Variants of a nanobody against a Rhynchospora PLATZ protein

The surface covered by this nanobody is a patchwork of strands and loops, where tyrosines, prolines and other largely nonpolar side chains lie among charged ones. It belongs to the target, a PLATZ transcription factor family protein from Rhynchospora. Every structure and binding outcome here comes from computation rather than experiment.

Target sequence: MNKISKEDRFPQWLRSFLKINFFFRPCEIHDSFKKECSMYCLDCTGPALCYSCLVDHKDHHVVQIRKSSYYDVVRICDVSKFIDISDVQPYIVNDAKIVYLEERLKSRFIEEGVKYTCKTCRGMLPEPFRFCSLRCKRKGLKKDPNLTFVLRPKLSQDDSKDADSPK

Starting binder sequence: QWQLVESGGGLVQAGGSLRLSCTASGFTGHSYRKGWYRQTAGNEREWVALIIDEDSKWYADSVKGRFTISRDNAKNTVYLQMNSLKPEDTAVYYCTAVDLSSPFDFRRYWGQGTPVTVSS

Here is the predicted structure of the unmutated complex.
């Protein structure tokens, strides 16, 4: 979690996290109880974990992956202190703010009002955010050298985050 | 059956302040994001400020540091405190609500607008 390459502009755990293709597969260690791997440890940068695997991670930062509308999400409160996701479109599910890990295949077009699209996948967004998902933001780093997942140093006294992060 | 009603617009001198209010009704559930857009004649509406809760607020660059969005859930009301107003802030201000429960079907709702004029 704590090692950041200057060229990467994100923590190393995020690279491993976003390479996981499938969460919720049966845990290979605890499979006798059909335990699914819906957890990820930010400190170990390993594979997805089931709930029972967490006994080996008690003092580590672990985030839970959840499903929303058939796609993987994380709660903003679980990740926002580690990475800057202020330019990723949030959603609200079960009274919790979430972001998607990956793009979705299709968004229904609404004819009224303004229209916004993800800068990476061009999928429709309801609000003026730059990215639909964490993976699309990561891909966007290749096109925008000023884009970063790294949180700003606390020396700045600007206490509000810009929905359109510095362009 | 749903309603978004703006109030608080008017005429103000540059450097002055106004507070806009938007009262919502008929929006069930907790997945709606509220916000403010503004529009000048002949131009598209532009976003100004968005709020989910006190920890999730966003501002357009042109108003950052001068405008503050807030909400009072007991009154089902969203506010836009506009300080240090400039003539370029002159516009019709619209309250919006968007259902953020799903990325596949979302709909934006608009109020009727409240005009703000900032004179020099």
């Amino acid at each position: 979690m704590n090692k950041i390459s200057k060229e990467d502009r994100f923590p190393q755990w995020l690279r491993s996290f976003l390479k996981i293709n499938f969460f919720f597969r049966p845990c290979e260690i605890h499979d006798s109880f059909k335990k699914e791997c819906s957890m990820y440890c930010l400190d170990c940068t390993g594979p997805a974990l089931c709930y029972s695997c967490l006994v080996d991670h008690k003092d580590h930062h672990v985030v839970q992956i959840r499903k929303s509308s058939y796609y993987d999400v994380v709660r903003i409160c679980d990740v926002s202190k580690f990475i800057d996701i202020s330019d990723v479109q949030p959603y609200i599910v079960n009274d919790a703010k979430i972001v998607y890990l990956e793009e979705r295949l299709k968004s229904r077009f609404i004819e009224e009002g303004v229209k916004y699209t993800c800068k990476t996948c061009r999928g429709m967004l309801p609000e003026p955010f730059r990215f639909c998902s964490l993976r699309c933001k990561r891909k966007g780093l290749k096109k925008d050298p000023n884009l970063t997942f790294v949180l700003r140093p606390k020396l700045s006294q600007d206490d509000s985050k810009d929905a359109d992060s510095p362009k | 059956q749903w309603q978004l009603v703006e109030s608080g617009g008017g005429l103000v001198q540059a450097g002055g302040s106004l507070r806009l209010s938007c009262t919502a009704s008929g929006f069930t559930g907790h997945s709606y994001r509220k916000g403010w857009y503004r529009q000048t004649a002949g131009n598209e509406r532009e976003w100004v400020a968005l709020i989910i809760d006190e920890d999730s607020k966003w501002y357009a660059d042109s108003v950052k540091g001068r405008f503050t969005i807030s909400r009072d859930n007991a009154k089902n009301t969203v506010y836009l405190q506009m300080n240090s107003l400039k003539p370029e802030d002159t516009a019709v201000y619209y309250c919006t609500a968007v259902d953020l429960s799903s990325p596949f079907d979302f709909r934006r709702y608009w109020g009727q607008g409240t005009p703000v004029t900032v004179s020099s």

Numbering is sequential along each chain and follows no antibody scheme. In the starting model, the binder's CDR1 loop meets target Ile92, Asp95 and Glu127, while CDR2 spans target Pro90, Ile92, Lys97 and Glu127 to Phe129. CDR3 reaches from target Tyr91 to the loop around Arg104 and over to Pro126. Each trial is compared with the reference, the best design so far, which is initially the starting binder.

Trial 1 makes the change p.Trp58Tyr in CDR2, where tryptophan rests against target Pro90 and Phe129. When it is introduced into the reference, predicted binding improves. Tyr58 keeps the Phe129 contact and gives up Pro90. Binder Leu50 moves from target Pro128 to Phe129, and binder Arg33 now leans on target Ile92 instead of Glu127. A smaller aromatic ring may let its neighbours settle more comfortably. The change is carried forward.

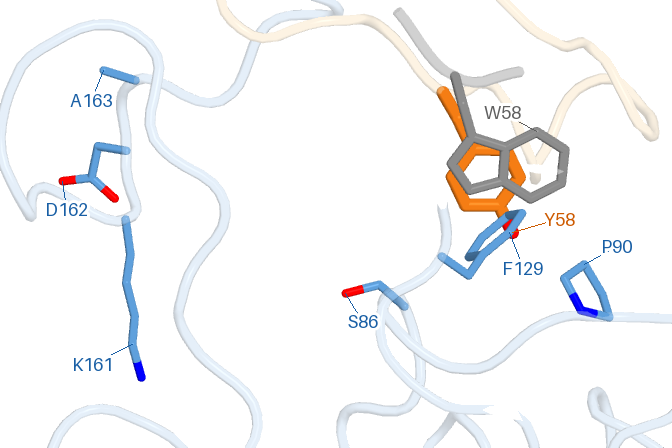
Close-up of p.Trp58Tyr, with the old side chain gray, the new one orange and target residues, including Pro90 and Phe129, blue. Dashes in these pictures mark polar contacts in a single prediction; a bond that most other predictions lack is treated as absent in the text.

Trial 2 tests p.His30Asn in CDR1, where histidine only grazes target Ile92 and Asp95. Swapped into the reference, the change sharply impairs modelled binding. Asn30 hydrogen-bonds to Asp95, and binder Arg33 leaves target Ile92 for a salt bridge with Glu127. CDR2 also loses some packing against target Pro90 and Lys97. The cost may lie in these wider rearrangements more than in asparagine itself.

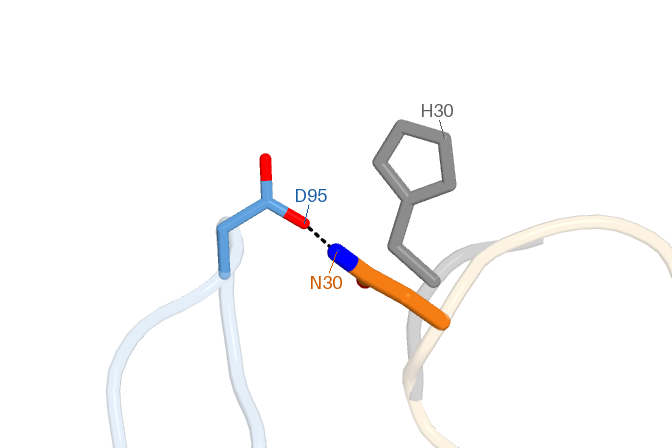
The p.His30Asn change beside target Asp95.

Trial 3 tests p.Leu100Lys in CDR3. The leucine lies against target Pro126, and its backbone hydrogen-bonds to that of target Ile92. Incorporating the change is predicted to reduce affinity greatly. The binder cannot be placed reliably, so its new contacts are unknown. A plausible cause is the cost of drawing a charged group out of water into a nonpolar site.

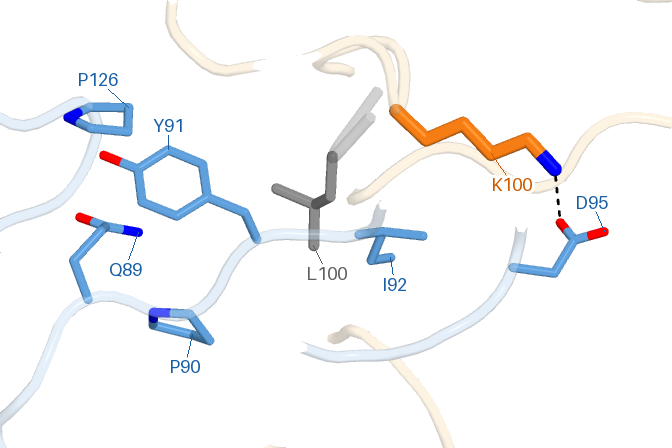
The p.Leu100Lys change among target Tyr91, Ile92 and Pro126.

Trial 4 tests p.Ser56Glu in CDR2, replacing a serine that hydrogen-bonds to target Lys97. When the change enters the reference, computed binding is much weakened. Glu56 forms a salt bridge with Lys97, but the binder shifts, and its Leu50 and Ile52 lose target Phe129 and Pro90 respectively. Making room for the longer side chain probably costs more than the charge pair returns.

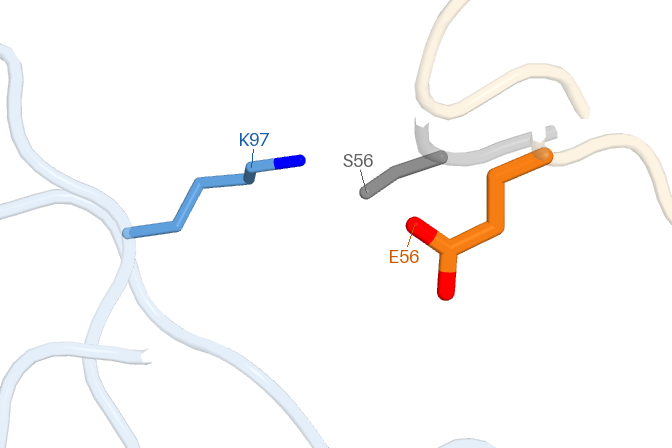
The p.Ser56Glu change beside target Lys97.

Trial 5 tests p.Ser102Met in CDR3, where serine sits at the edge of contact with target Ser69 and Tyr91. Placed in the reference, the change severely impairs predicted binding. Methionine only brushes Tyr91, and the adjacent binder Pro103 loses target Arg104. The extra bulk seems to disturb the loop without finding a pocket.

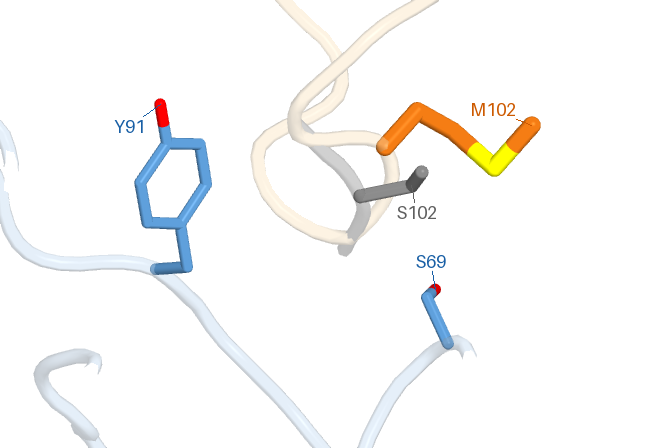
The p.Ser102Met change with target Ser69 and Tyr91.

Trial 6 tests p.Ser102Leu at the same serine, with its faint contacts to target Ser69 and Tyr91. Incorporating leucine is expected to reduce affinity steeply. It too only brushes Tyr91, and binder Phe104 comes away from target Ser69 and Tyr71. Both larger nonpolar replacements cost a neighbour some packing, which suggests that a small or polar residue here supports the shape of CDR3.

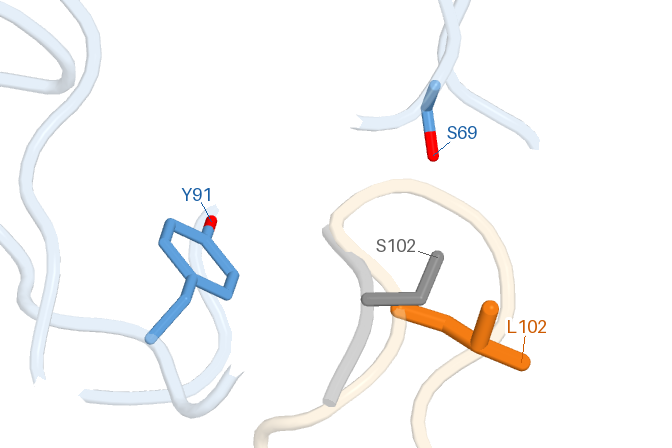
The p.Ser102Leu change with target Ser69 and Tyr91.

Trial 7 tests p.Asp55Ser in CDR2, where aspartate makes marginal contact with target Lys97. When serine is introduced, predicted binding is greatly weakened. No dependable model of the complex emerges, and so slight a contact does not explain the loss. The aspartate may attract the lysine from a distance or stabilize the CDR2 turn.

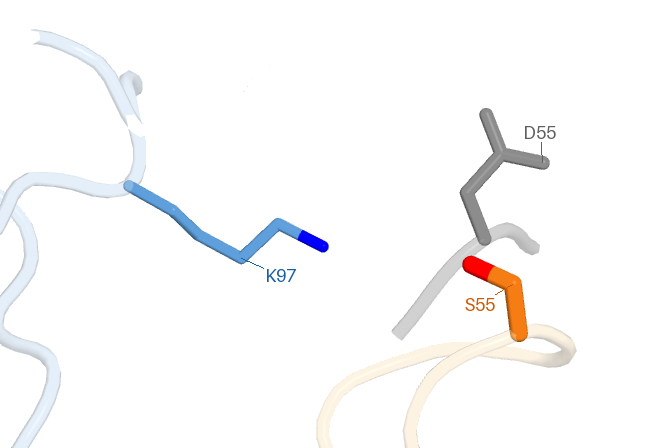
The p.Asp55Ser change beside target Lys97.

Trial 8 tests p.Ile52Met in CDR2, where isoleucine sits against target Pro90 and Lys97. Swapped into the reference, the change strongly impairs computed binding, and the binder's placement becomes uncertain. Methionine is also nonpolar, so the site may depend on the compact, branched shape of isoleucine, which a longer and more flexible chain cannot reproduce.

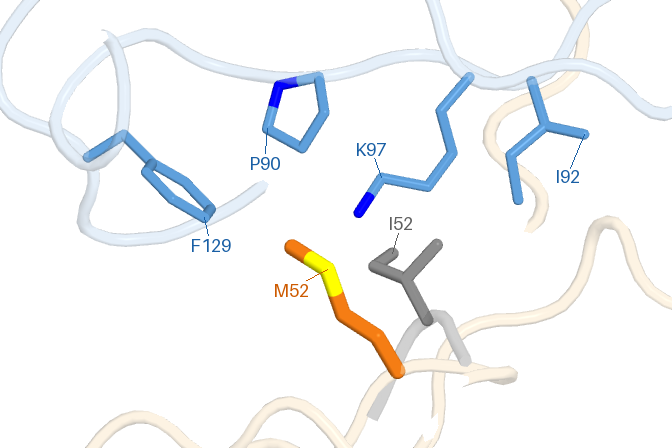
The p.Ile52Met change among target Pro90, Ile92, Lys97 and Phe129.

Trial 9 tests p.Pro103Asp in CDR3, where proline nestles against target Tyr91, Tyr100 and Arg104. Incorporating aspartate is predicted to cause a large drop in affinity. The resulting model is too uncertain to yield contacts. Proline restrains the backbone and offers a nonpolar face to aromatic rings, and losing both properties probably outweighs any attraction to the arginine.

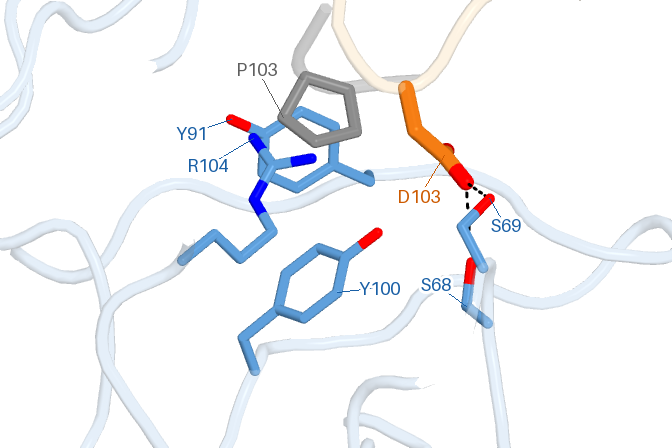
The p.Pro103Asp change among target Tyr91, Tyr100 and Arg104.

Trial 10 tests p.Ser31Phe in CDR1, where serine touches target Ile92. When the ring is introduced, modelled binding is much weakened. Phe31 finds no lasting partner, the binder shifts, and its Leu100 loses the backbone hydrogen bond to target Ile92. The ring is probably too large for this close approach to the strand.

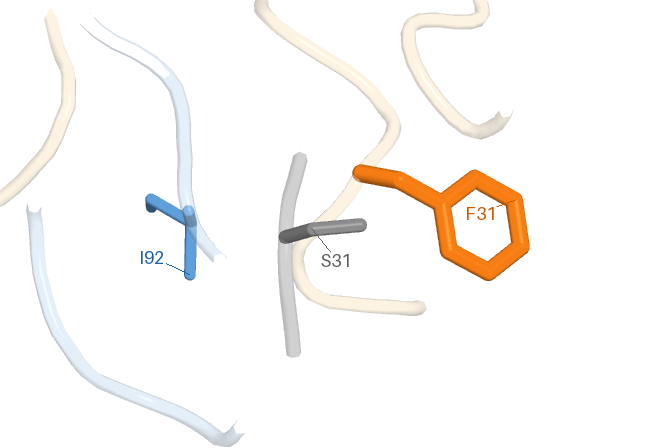
The p.Ser31Phe change beside target Ile92.

Trial 11 tests p.Val98Ala in CDR3, where valine lightly contacts target Pro126 and Glu127. Placed in the reference, the change sharply impairs predicted binding. Alanine has no consistent contact with the target. Binder Arg33 turns to target Glu127, binder Ser31 loses target Ile92, and framework Tyr37 loses its hydrogen bond to target Tyr116. Valine may act as a spacer that holds surrounding side chains in place.

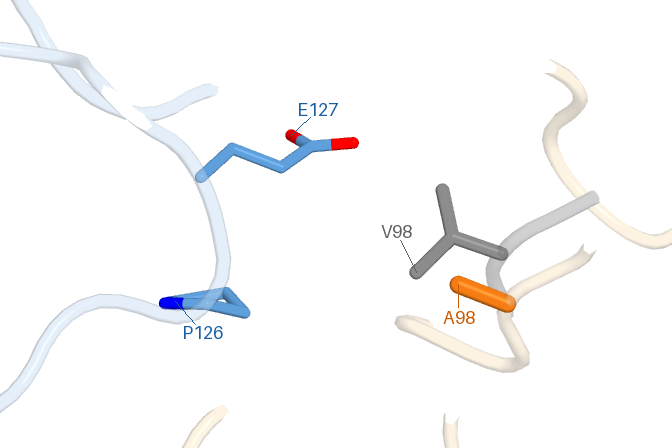
The p.Val98Ala change with target Pro126 and Glu127.

Trial 12 tests p.Arg33Ser in CDR1, where arginine leans on target Ile92. Incorporating serine is predicted to boost affinity. Ser33 hydrogen-bonds to target Glu127, and the binder shifts so that its Ile52 and Leu100 reach target Ile92 and its Val98 meets Glu127. Binder Pro103 loses target Arg104. Removing a long, charged side chain may let nonpolar residues close around Ile92 while a short hydroxyl serves the glutamate. The reference now carries p.Arg33Ser + p.Trp58Tyr.

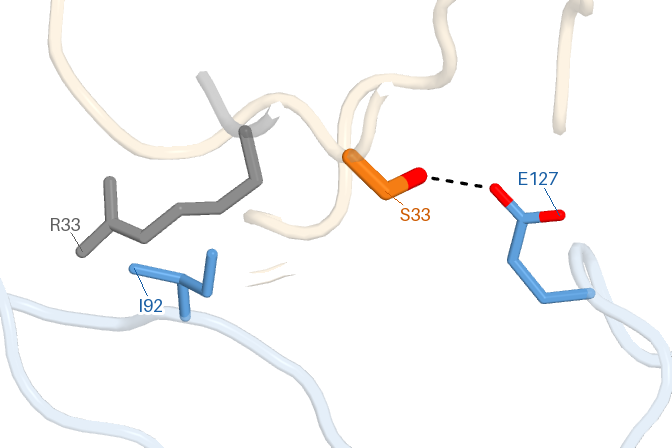
The p.Arg33Ser change with target Ile92 and Glu127.

Trial 13 applies p.His30Asn to this new reference, where histidine again only grazes target Ile92 and Asp95. When the change is introduced, predicted binding is essentially unchanged, and the reference stands. Asparagine makes the same faint contacts. The contrast with trial 2 suggests that the earlier penalty depends on binder Arg33 and the arrangement it imposes, so a result need not transfer between backgrounds.

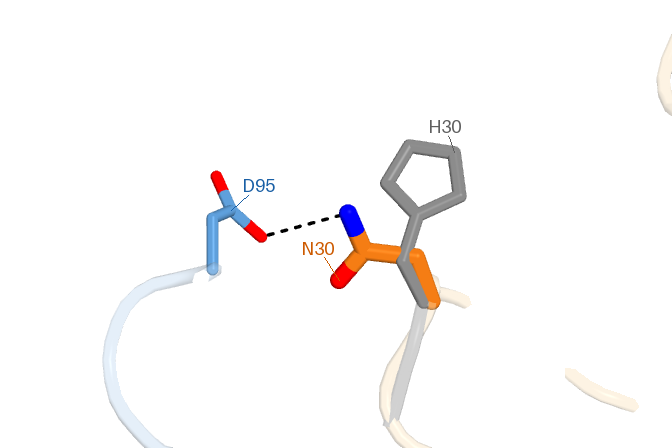
The p.His30Asn change beside target Asp95.

Trial 14 tests p.Asp105Tyr in CDR3. The aspartate forms a salt bridge with target Arg108 and touches target Ile110. Swapped into the reference, the change does not appreciably alter computed binding and is not kept. Tyrosine only skims that arginine, and binder Phe104 loses target Lys106. The salt bridge apparently adds little, perhaps because water competes for both charges.

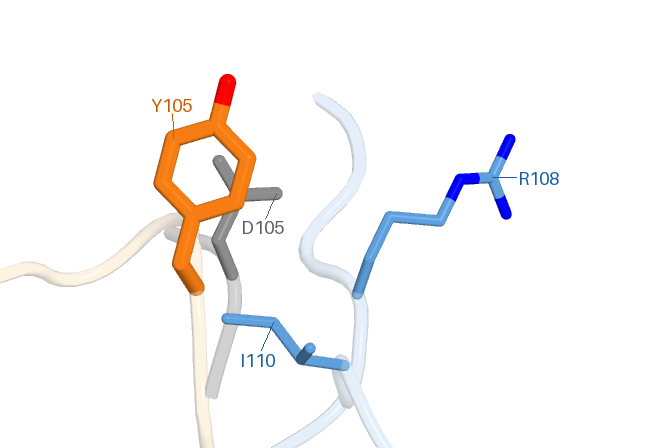
The p.Asp105Tyr change with target Arg108 and Ile110.

Trial 15 tests p.Phe106Gln in CDR3. The phenylalanine contacts target Ser107, Phe109, Met124, Leu125 and Pro126, and shares backbone hydrogen bonds with target Arg108 and Ile110. Incorporating glutamine is expected to leave affinity about the same, so the reference stays. Of those contacts only Pro126 remains, while binder Tyr58 picks up target Asp164. The contacts do not explain why so much can be lost so cheaply.

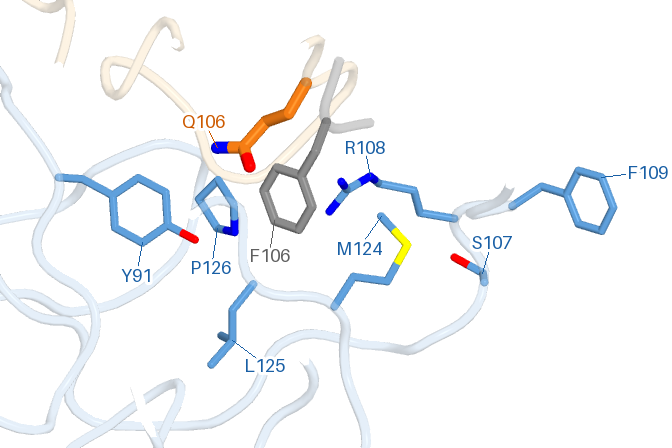
The p.Phe106Gln change among target Phe109, Met124, Leu125 and Pro126.

Trial 16 tests p.Leu100Asn in CDR3. The leucine now lies against target Tyr91, Ile92 and Pro126, with its backbone hydrogen-bonded to Ile92. When asparagine is introduced, predicted binding is greatly weakened. The backbone bond survives, but the side-chain packing disappears. Together with the lysine result, this points to a need for nonpolar surface here, since a polar residue of similar size does not substitute.

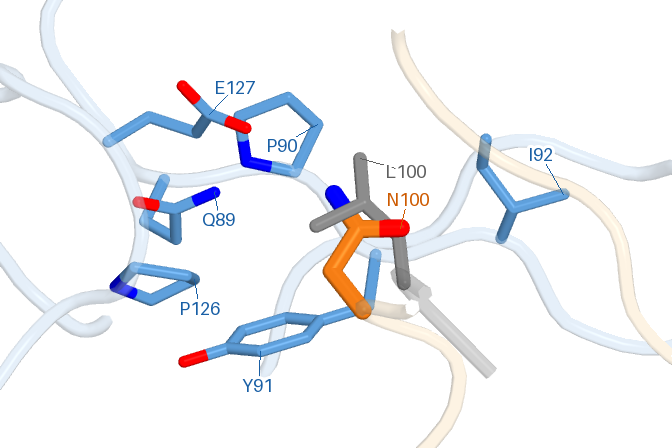
The p.Leu100Asn change among target Tyr91, Ile92 and Pro126.

Trial 17 tests p.Asp105Phe, replacing the CDR3 aspartate that pairs with target Arg108 and touches Ile110. Placed in the reference, the change makes no clear difference to modelled binding and is not kept. The ring rests against target Phe109 instead. As with tyrosine, the position seems tolerant, with neither the charge pair nor an aromatic ring offering a clear advantage.

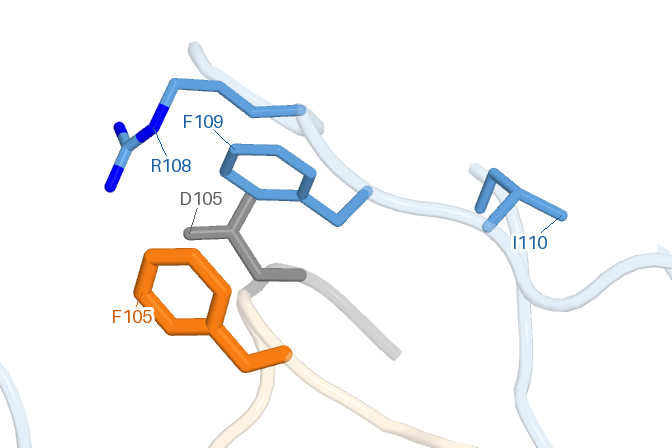
The p.Asp105Phe change with target Arg108, Phe109 and Ile110.

The best design of the series is that of trial 12, p.Arg33Ser + p.Trp58Tyr. Its predicted binding is far better than that of the start, and its interface is modelled with confidence.

Final binder sequence: QWQLVESGGGLVQAGGSLRLSCTASGFTGHSYSKGWYRQTAGNEREWVALIIDEDSKYYADSVKGRFTISRDNAKNTVYLQMNSLKPEDTAVYYCTAVDLSSPFDFRRYWGQGTPVTVSS

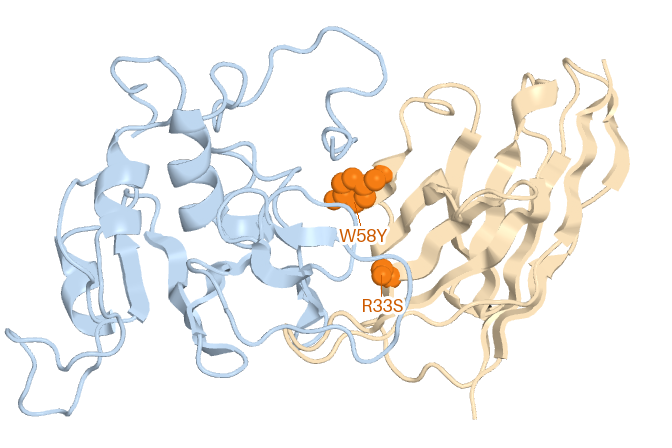
The whole final complex, with the target pale blue, the binder pale orange and the side chains altered by p.Arg33Ser + p.Trp58Tyr as orange spheres.

The predictions favor a binder that fits closely over target Pro90 to Ile92 and Pro126 to Phe129. On the binder, that means branched nonpolar side chains at Ile52, Val98 and Leu100, a backbone hydrogen bond from Leu100 to target Ile92, and Pro103 against the target's tyrosines. Tyrosine is preferred to tryptophan at binder position 58, and serine to arginine at position 33, even though arginine can form a salt bridge with target Glu127. Around target Lys97, the favored design keeps the short acidic and polar binder residues Asp53, Asp55 and Ser56, although Asp53 is never varied.

Binder positions 105 and 106 tolerate the replacements tried despite their contacts, as does position 30 once Ser33 is present. The predictions argue against added bulk at binder Ser31 or Ser102, a longer acid at Ser56, and polar or charged replacements for Leu100 or Pro103. They also disfavor methionine at position 52 and trimming Asp55 or Val98, which shows that a residue with little direct contact is not necessarily free to change.